User: The target is bacterioferritin, a bacterial iron-storage protein: MQGDARVVEFLNEQLTAELTAINQYFLHAKMQENWGYTTLAAHTRHESIDEMRHAETLTDRILFLEGLPNLQRLFPLRIGESVAEQFRCDLQVEVEAIARLRRGSAHMRSVGDVTSAKIFEDILADEEQHVDYLETQLALIEAMGEQLYLQNVTTHPTAG
The starting minibinder is: QTVEEIVDEFIDEIRELRRNGDLERLASVFFRYFSRIRGNSDDSEDETDDAFFAMWWAYLAAQ

Predicted starting complex, target first:
């Protein structure tokens, strides 16, 4: 099925964002594990895998619309040197993704591509949950200080 | 087929693509195997998460 050219462009821009997020969250998870924050690292690892799911869905949709998925493009990575900085970097990625998903879904509906719009809205819901997590962690760091916050993530076995 | 066996097949295919200089297919091969493992839900979530991370690391190393 041949898709609207701007719809395919939105799908590819989000795909680039998802590939960027996979790499950024992957590295943040590795850094957290290296620092001994095993509970936190497990959560960040799972977030990277969620972005892999999004990238898969976007790739399949682009192919269905007879577009060419761009799997080799990344936006610049934002790598934090502390846990708090990593949360702020990840939050910025998510906030930018939410804005793009909102604009893209509105366009997709305006041209009658309801299926692509639903894909964007489902991804948007996931990204909103990730934003809520990051904001909660940053608020906890603000309330108790990073040192005390980190004490809660060094002694717990990995959890999903 | 076990997740470990699927990961081994993925690594073999990635090595072949790298050996042939066919680097443009690396990401699409990753997502094909990612889909296979997700569709084969007999394994624990921890085992599949470990597999996905190992596959992504191998994909990055092949680039």
């Amino acid at each position: 099925m041949q898709g609207d050219a701007r719809v395919v462009e939105f799908l590819n821009e989000q795909l680039t964002a998802e590939l960027t997020a996979i790499n950024q969250y992957f590295l943040h998870a590795k850094m957290q594990e290296n620092w001994g924050y095993t509970t936190l690292a497990a959560h960040t690892r799972h977030e990277s895998i969620d972005e892999m799911r999004h990238a898969e869905t976007l790739t399949d949709r682009i192919l269905f619309l007879e577009g060419l998925p761009n799997l080799q493009r990344l936006f610049p990575l934002r790598i934090g040197e502390s846990v708090a900085e990593q949360f702020r970097c990840d939050l910025q990625v998510e906030v930018e993704a939410i804005a793009r998903l909102r604009r893209g879904s509105a366009h997709m509906r305006s041209v009658g591509d309801v299926t692509s719009a639903k894909i964007f809205e489902d991804i948007l819901a996931d990204e909103e949950q990730h934003v809520d997590y990051l904001e909660t962690q940053l608020a906890l760091i603000e309330a108790m200080g990073e040192q005390l916050y980190l004490q809660n993530v060094t002694t717990h076995p990995t959890a999903g | 087929q076990t997740v470990e066996e699927i990961v081994d097949e993925f690594i073999d295919e990635i090595r072949e693509l790298r050996r042939n200089g066919d680097l443009e297919r690396l990401a699409s091969v990753f997502f094909r195997y990612f889909s296979r493992i997700r569709g084969n839900s007999d394994d624990s979530e921890d085992e599949t998460d470990d597999a996905f991370f190992a596959m992504w690391w191998a994909y990055l190393a092949a680039q």
Where do they meet?

Model: All structures and outcomes here are computed predictions, untested by experiment. The target site is mostly helical, with hydrophobic Leu19, Phe26, Ile49 and Met52 among charged Lys30, Arg45, Arg53 and Glu56, plus a loop carrying Leu71 and Gln72. The binder's helices 2 and 3 lie against it.

User: Does the binder mutant Phe30Ile+Arg38Gly recognize the target better?

Model: No, predicted recognition worsens sharply. In helix 2, Phe30 rests on target Met52, and Arg38 forms a salt bridge with target Glu56. The mutant has no reliable placement, perhaps because glycine removes that bridge and loosens the helix.

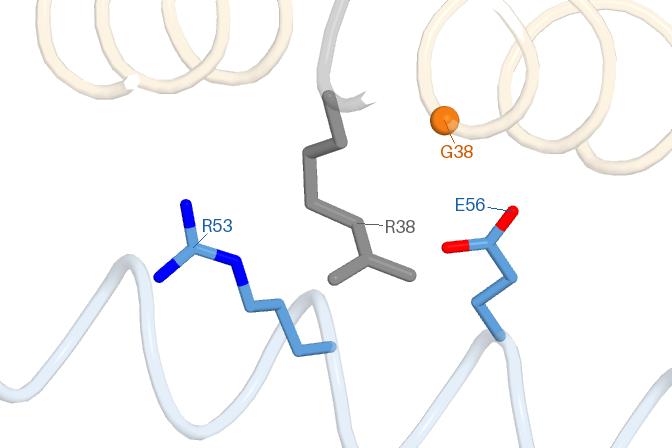
Arg38Gly near target Arg53 and Glu56, with the old side chain gray, the new orange and target residues blue. Dashes in these pictures mark polar contacts in a single prediction; a bond that most other predictions lack is treated as absent in the text.

User: Ala27His+Phe34Leu: keep or toss, binding-wise?

Model: Toss; predicted binding is far worse. In helix 2, Ala27 meets target Leu71, while Phe34 covers target Ile49, Met52, Arg53 and Glu56. No convincing complex emerges; histidine may crowd the loop, or leucine may cover too little.

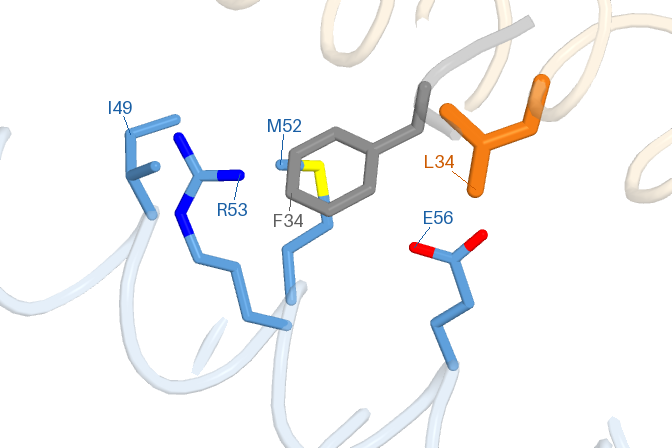
Phe34Leu beside target Ile49, Met52, Arg53 and Glu56.

User: Does Phe34Gln+Asp49Gly hold the target more firmly than the running best?

Model: No, far less firmly, as modelled. Polar glutamine replaces the ring, and helix 3 loses Asp49, which hydrogen-bonds to target His46. Either swap could explain the uncertain docking.

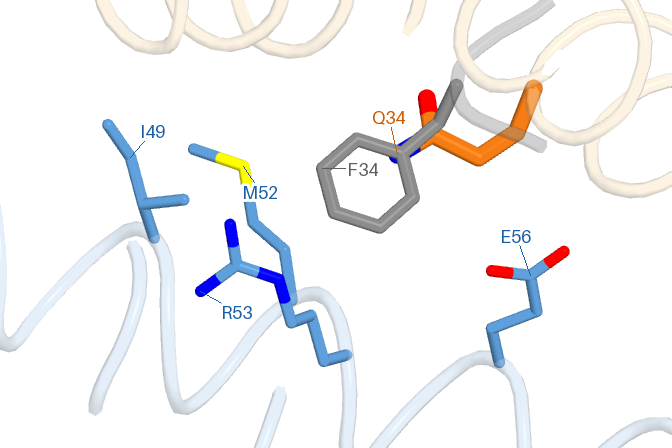
Phe34Gln beside target Ile49, Met52, Arg53 and Glu56.

User: Good or bad for binding: Ala27Gly+Phe53Trp?

Model: Good, by prediction, so this becomes the running best. Gly27 only grazes target Leu71. In helix 3, Trp53 keeps phenylalanine's contacts with target Phe26, Ala29, Arg45, Ser48 and Ile49, while binder Trp57 takes over target Lys30. The larger ring may fill this patch better, though neither swap is isolated.

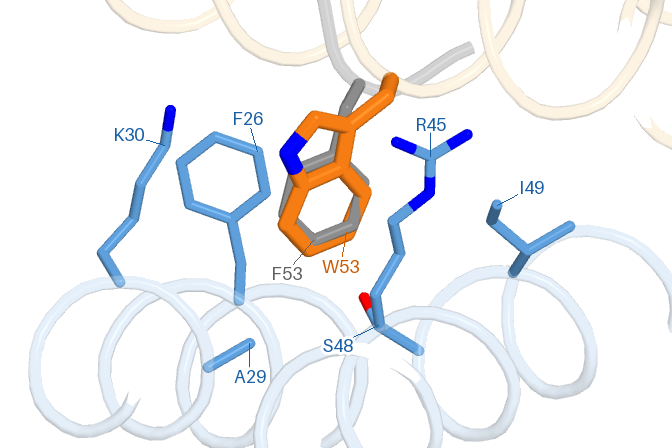
Phe53Trp among target Phe26, Ala29, Lys30, Arg45, Ser48 and Ile49.

User: If Glu24Gln+Asp49Phe were the only difference from the running best, would binding remain the same?

Model: No, it is expected to fall steeply. Glu24, in helix 2, only brushes target Gln72, whereas Asp49 lies against target Ile49. The mutant finds no dependable pose, possibly because phenylalanine is too bulky there.

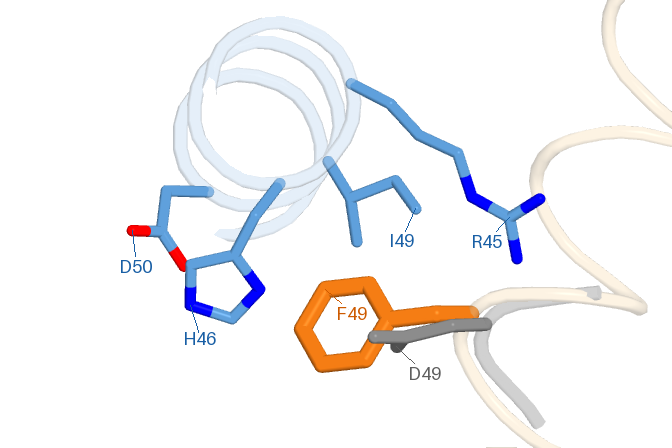
Asp49Phe overlaid on the earlier pose, near target Arg45, His46 and Ile49.

User: Identify the impact of Phe31Ile+Phe34Ser on binding strength.

Model: Predicted strength drops greatly. In helix 2, Phe31 contacts target Leu19, Ala55, Glu56 and Leu71, and Phe34 covers target Met52. Losing both rings probably strips away hydrophobic packing, and the binder's placement becomes unreliable.

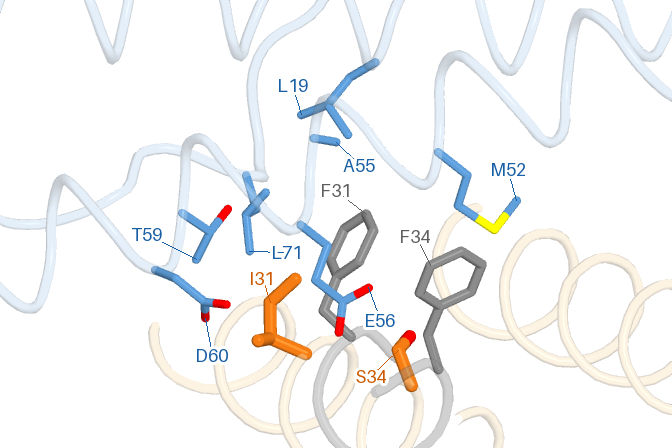
Phe31Ile+Phe34Ser facing target Leu19, Met52, Ala55, Glu56 and Leu71.

User: Does Asp50Trp confer improved recognition?

Model: No, computed recognition is much worse. Asp50, in helix 3, forms a salt bridge with target Arg45. Tryptophan yields no trustworthy pose, suggesting that the charge matters, the bulk interferes, or both.

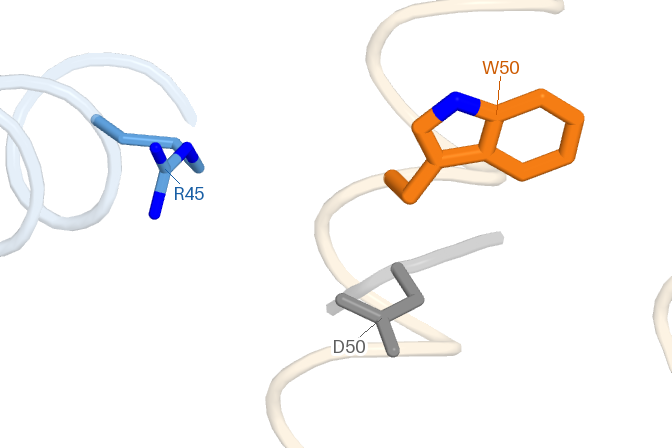
Asp50Trp beside target Arg45.

User: Ser28Met: keep or toss?

Model: Keep; predicted binding improves, and Met28 joins the running best. Serine, in helix 2, scarcely reaches target Leu71, whereas methionine settles against target Thr59 and Leu71. Its longer, flexible, nonpolar chain probably extends the buried surface.

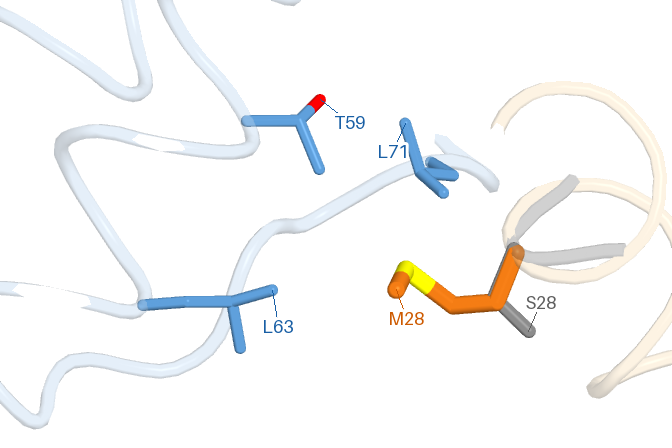
Ser28Met near target Thr59, Leu63 and Leu71.

User: I'm curious whether Glu24Gln+Asp50Leu leaves the target bound more firmly.

Model: No, less firmly in the prediction. Gln24 gains hydrogen bonds to the target backbone at Pro69 and Leu71, but Leu50 gives up the salt bridge to target Arg45. That loss seems to outweigh the gain, consistent with Asp50Trp.

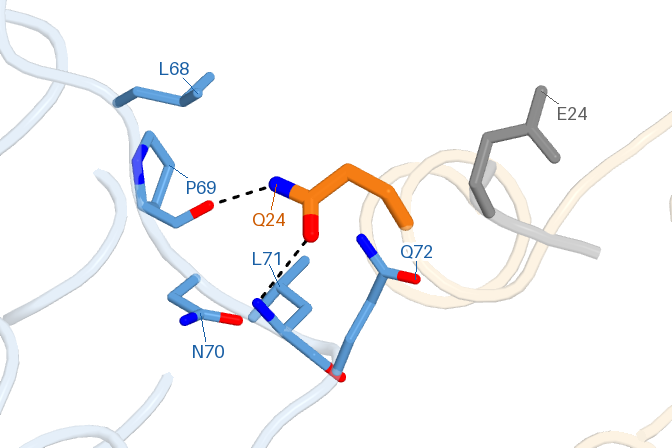
Glu24Gln beside target Pro69, Leu71 and Gln72.

User: Good or bad for binding: Leu23Thr+Trp57Glu?

Model: Good, as modelled, and both enter the running best. Position 23, in helix 2, skims target Gln72 either way. In helix 3, Glu57 still touches target Phe26 and replaces tryptophan's packing against target Lys30 with a salt bridge. Charge pairing plausibly helps, though Thr23 may contribute.

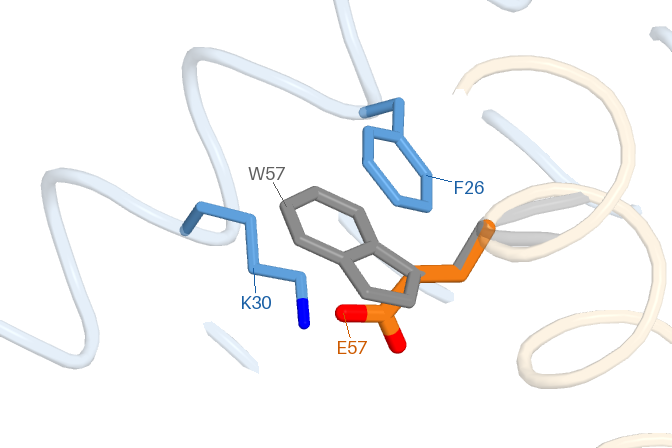
Trp57Glu beside target Phe26 and Lys30.

User: With only Glu24Gln+Arg38Lys changed, would binding remain the same?

Model: Yes, predicted binding is about the same, so the running best stands. Gln24 stays at the fringe of target Gln72. Lys38 loses contact with the like-charged target Arg53 but keeps the bridge to target Glu56, so either positive side chain apparently serves.

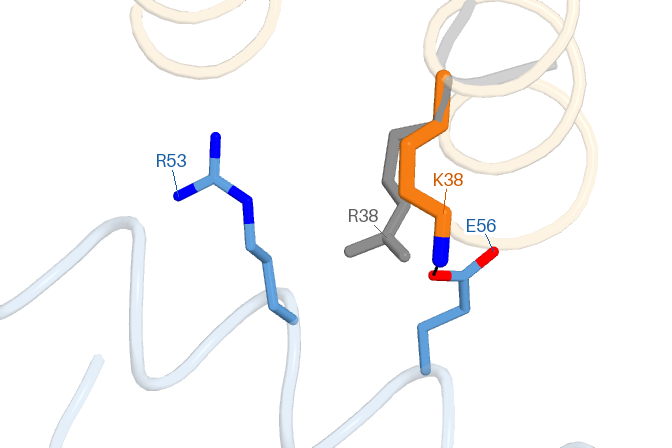
Arg38Lys near target Arg53 and Glu56.

User: Identify the impact of Phe34Trp+Glu45Gln on binding strength.

Model: Computed strength decreases sharply. Trp34 keeps target Met52 and hydrogen-bonds to target Glu56, but it and binder Arg38 stop packing against target Arg53. Position 45, in helix 3, remains marginal. The larger ring may fit poorly, but these contacts hardly explain so large a drop.

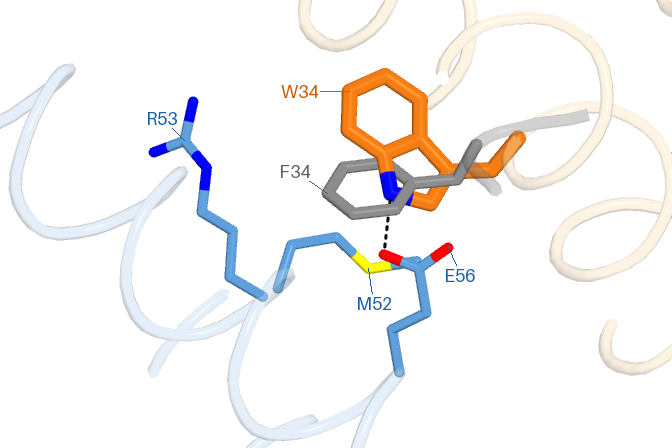
Phe34Trp beside target Met52, Arg53 and Glu56.

User: Does Glu45Tyr+Glu57Asp improve recognition?

Model: No, predicted recognition worsens. Tyr45 loses a faint contact with target His46, while the shorter Asp57 retains target Phe26 and the Lys30 bridge. Elsewhere, binder Asp49 loses a salt bridge it has by now with target Arg53, so a shifted fit may be responsible.

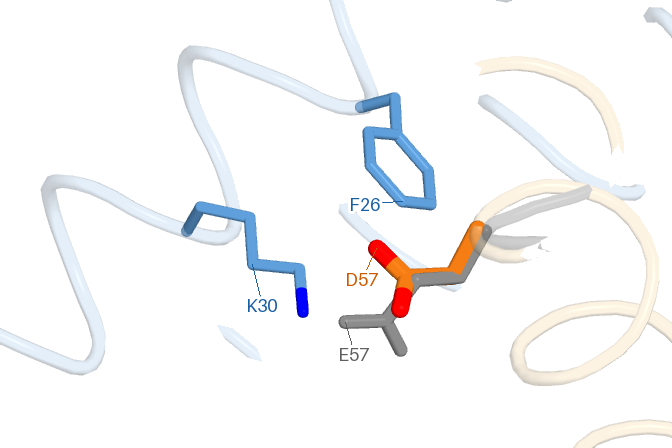
Glu57Asp beside target Phe26 and Lys30.

User: Arg32Gln+Phe52Trp: keep or toss?

Model: Either; modelled binding is essentially unaffected, and the running best stays. Position 32, in helix 2, has no lasting target contact either way. In helix 3, Trp52 presses on target Ile49 and Arg53, which phenylalanine only grazes, but binder Arg38 loses packing, perhaps cancelling the gain.

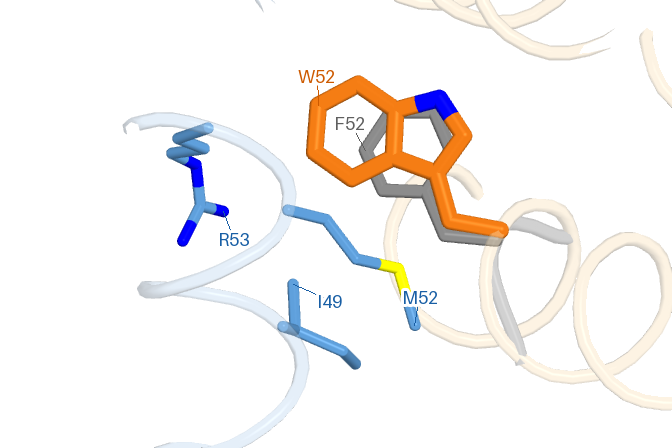
Phe52Trp near target Ile49, Met52 and Arg53.

User: Does Trp53Phe+Glu57Trp leave the target bound more firmly?

Model: No, less firmly, by prediction. Both swaps restore starting residues. Phe53 covers much the same patch with a smaller ring, and Trp57 touches target Phe26 without bridging to target Lys30. This supports Trp53 and Glu57 as a pair without separating their contributions.

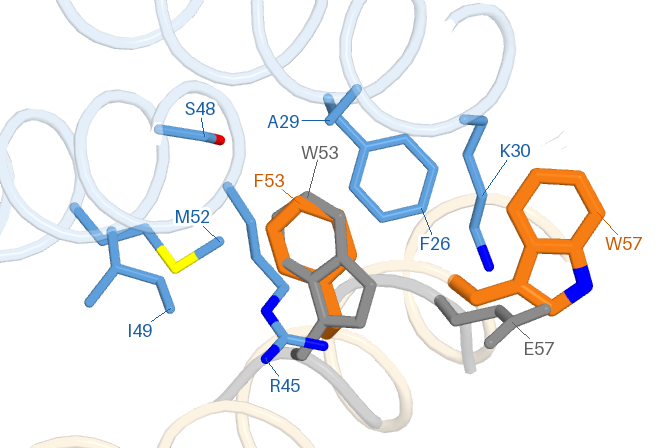
Trp53Phe+Glu57Trp among target Phe26, Lys30, Arg45 and Ile49.

User: Good or bad for binding: Glu24Gln+Arg32Gln?

Model: Neither, as computed, so neither swap is carried forward. Gln24 rests more closely against target Gln72, and position 32 still lacks a steady partner. Both positions appear peripheral.

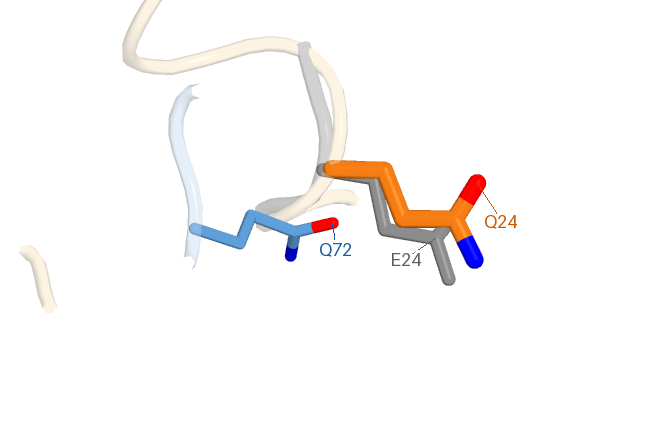
Glu24Gln beside target Gln72.

User: If Asp49Asn+Trp56Glu were the only change, would binding remain the same?

Model: No, it is predicted to decrease greatly. Asp49 bridges to target Arg53, while Trp56, in helix 3, nestles against target Ile22, Phe26 and Met52 and hydrogen-bonds to target Asn23. No credible pose remains, perhaps because asparagine lacks the charge and glutamate faces a largely hydrophobic patch.

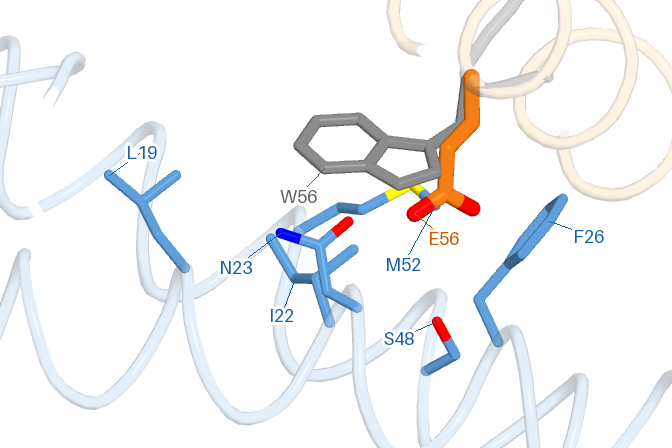
Trp56Glu overlaid on the earlier pose, near target Ile22, Asn23, Phe26 and Met52.

User: Which design is best overall?

Model: The one carrying Leu23Thr+Ala27Gly+Ser28Met+Phe53Trp+Trp57Glu, predicted to bind far better than the start, with a confidently modelled interface: QTVEEIVDEFIDEIRELRRNGDTERLGMVFFRYFSRIRGNSDDSEDETDDAFWAMWEAYLAAQ

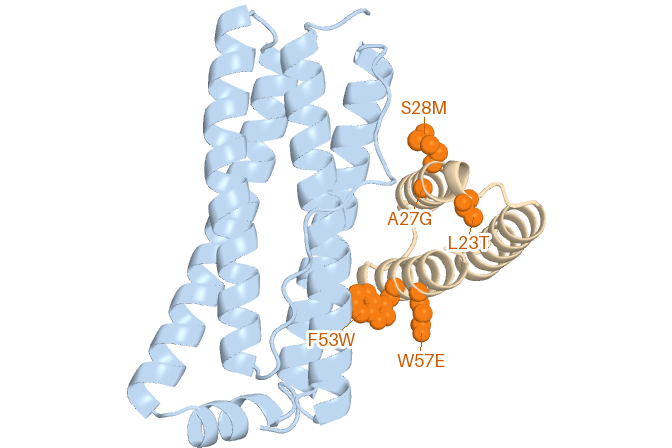
The final complex, with the target pale blue, the binder pale orange and side chains differing from the start as orange spheres.

User: What does this target want from a binder?

Model: The predictions favor an aromatic core bordered by complementary charges. On binder helix 2, that means Phe31 and Phe34 over target Leu19 and Met52, with Met28 reaching target Thr59 and Leu71. On helix 3, it means Trp53 and Trp56 around target Phe26, supported by binder Leu60.

Around that core, they favor acidic binder residues at 49, 50 and 57, facing target Arg53, Arg45 and Lys30 respectively. Target Glu56 takes a salt bridge from arginine or lysine at binder position 38 and a hydrogen bond from binder Ser35.

They disfavor replacing binder Asp50 with a hydrophobic residue and, judging from paired swaps, shrinking the core rings, making them polar, enlarging Phe34 or removing Asp49. Extra contacts from binder positions 24 and 52 bring no predicted gain in these mutants.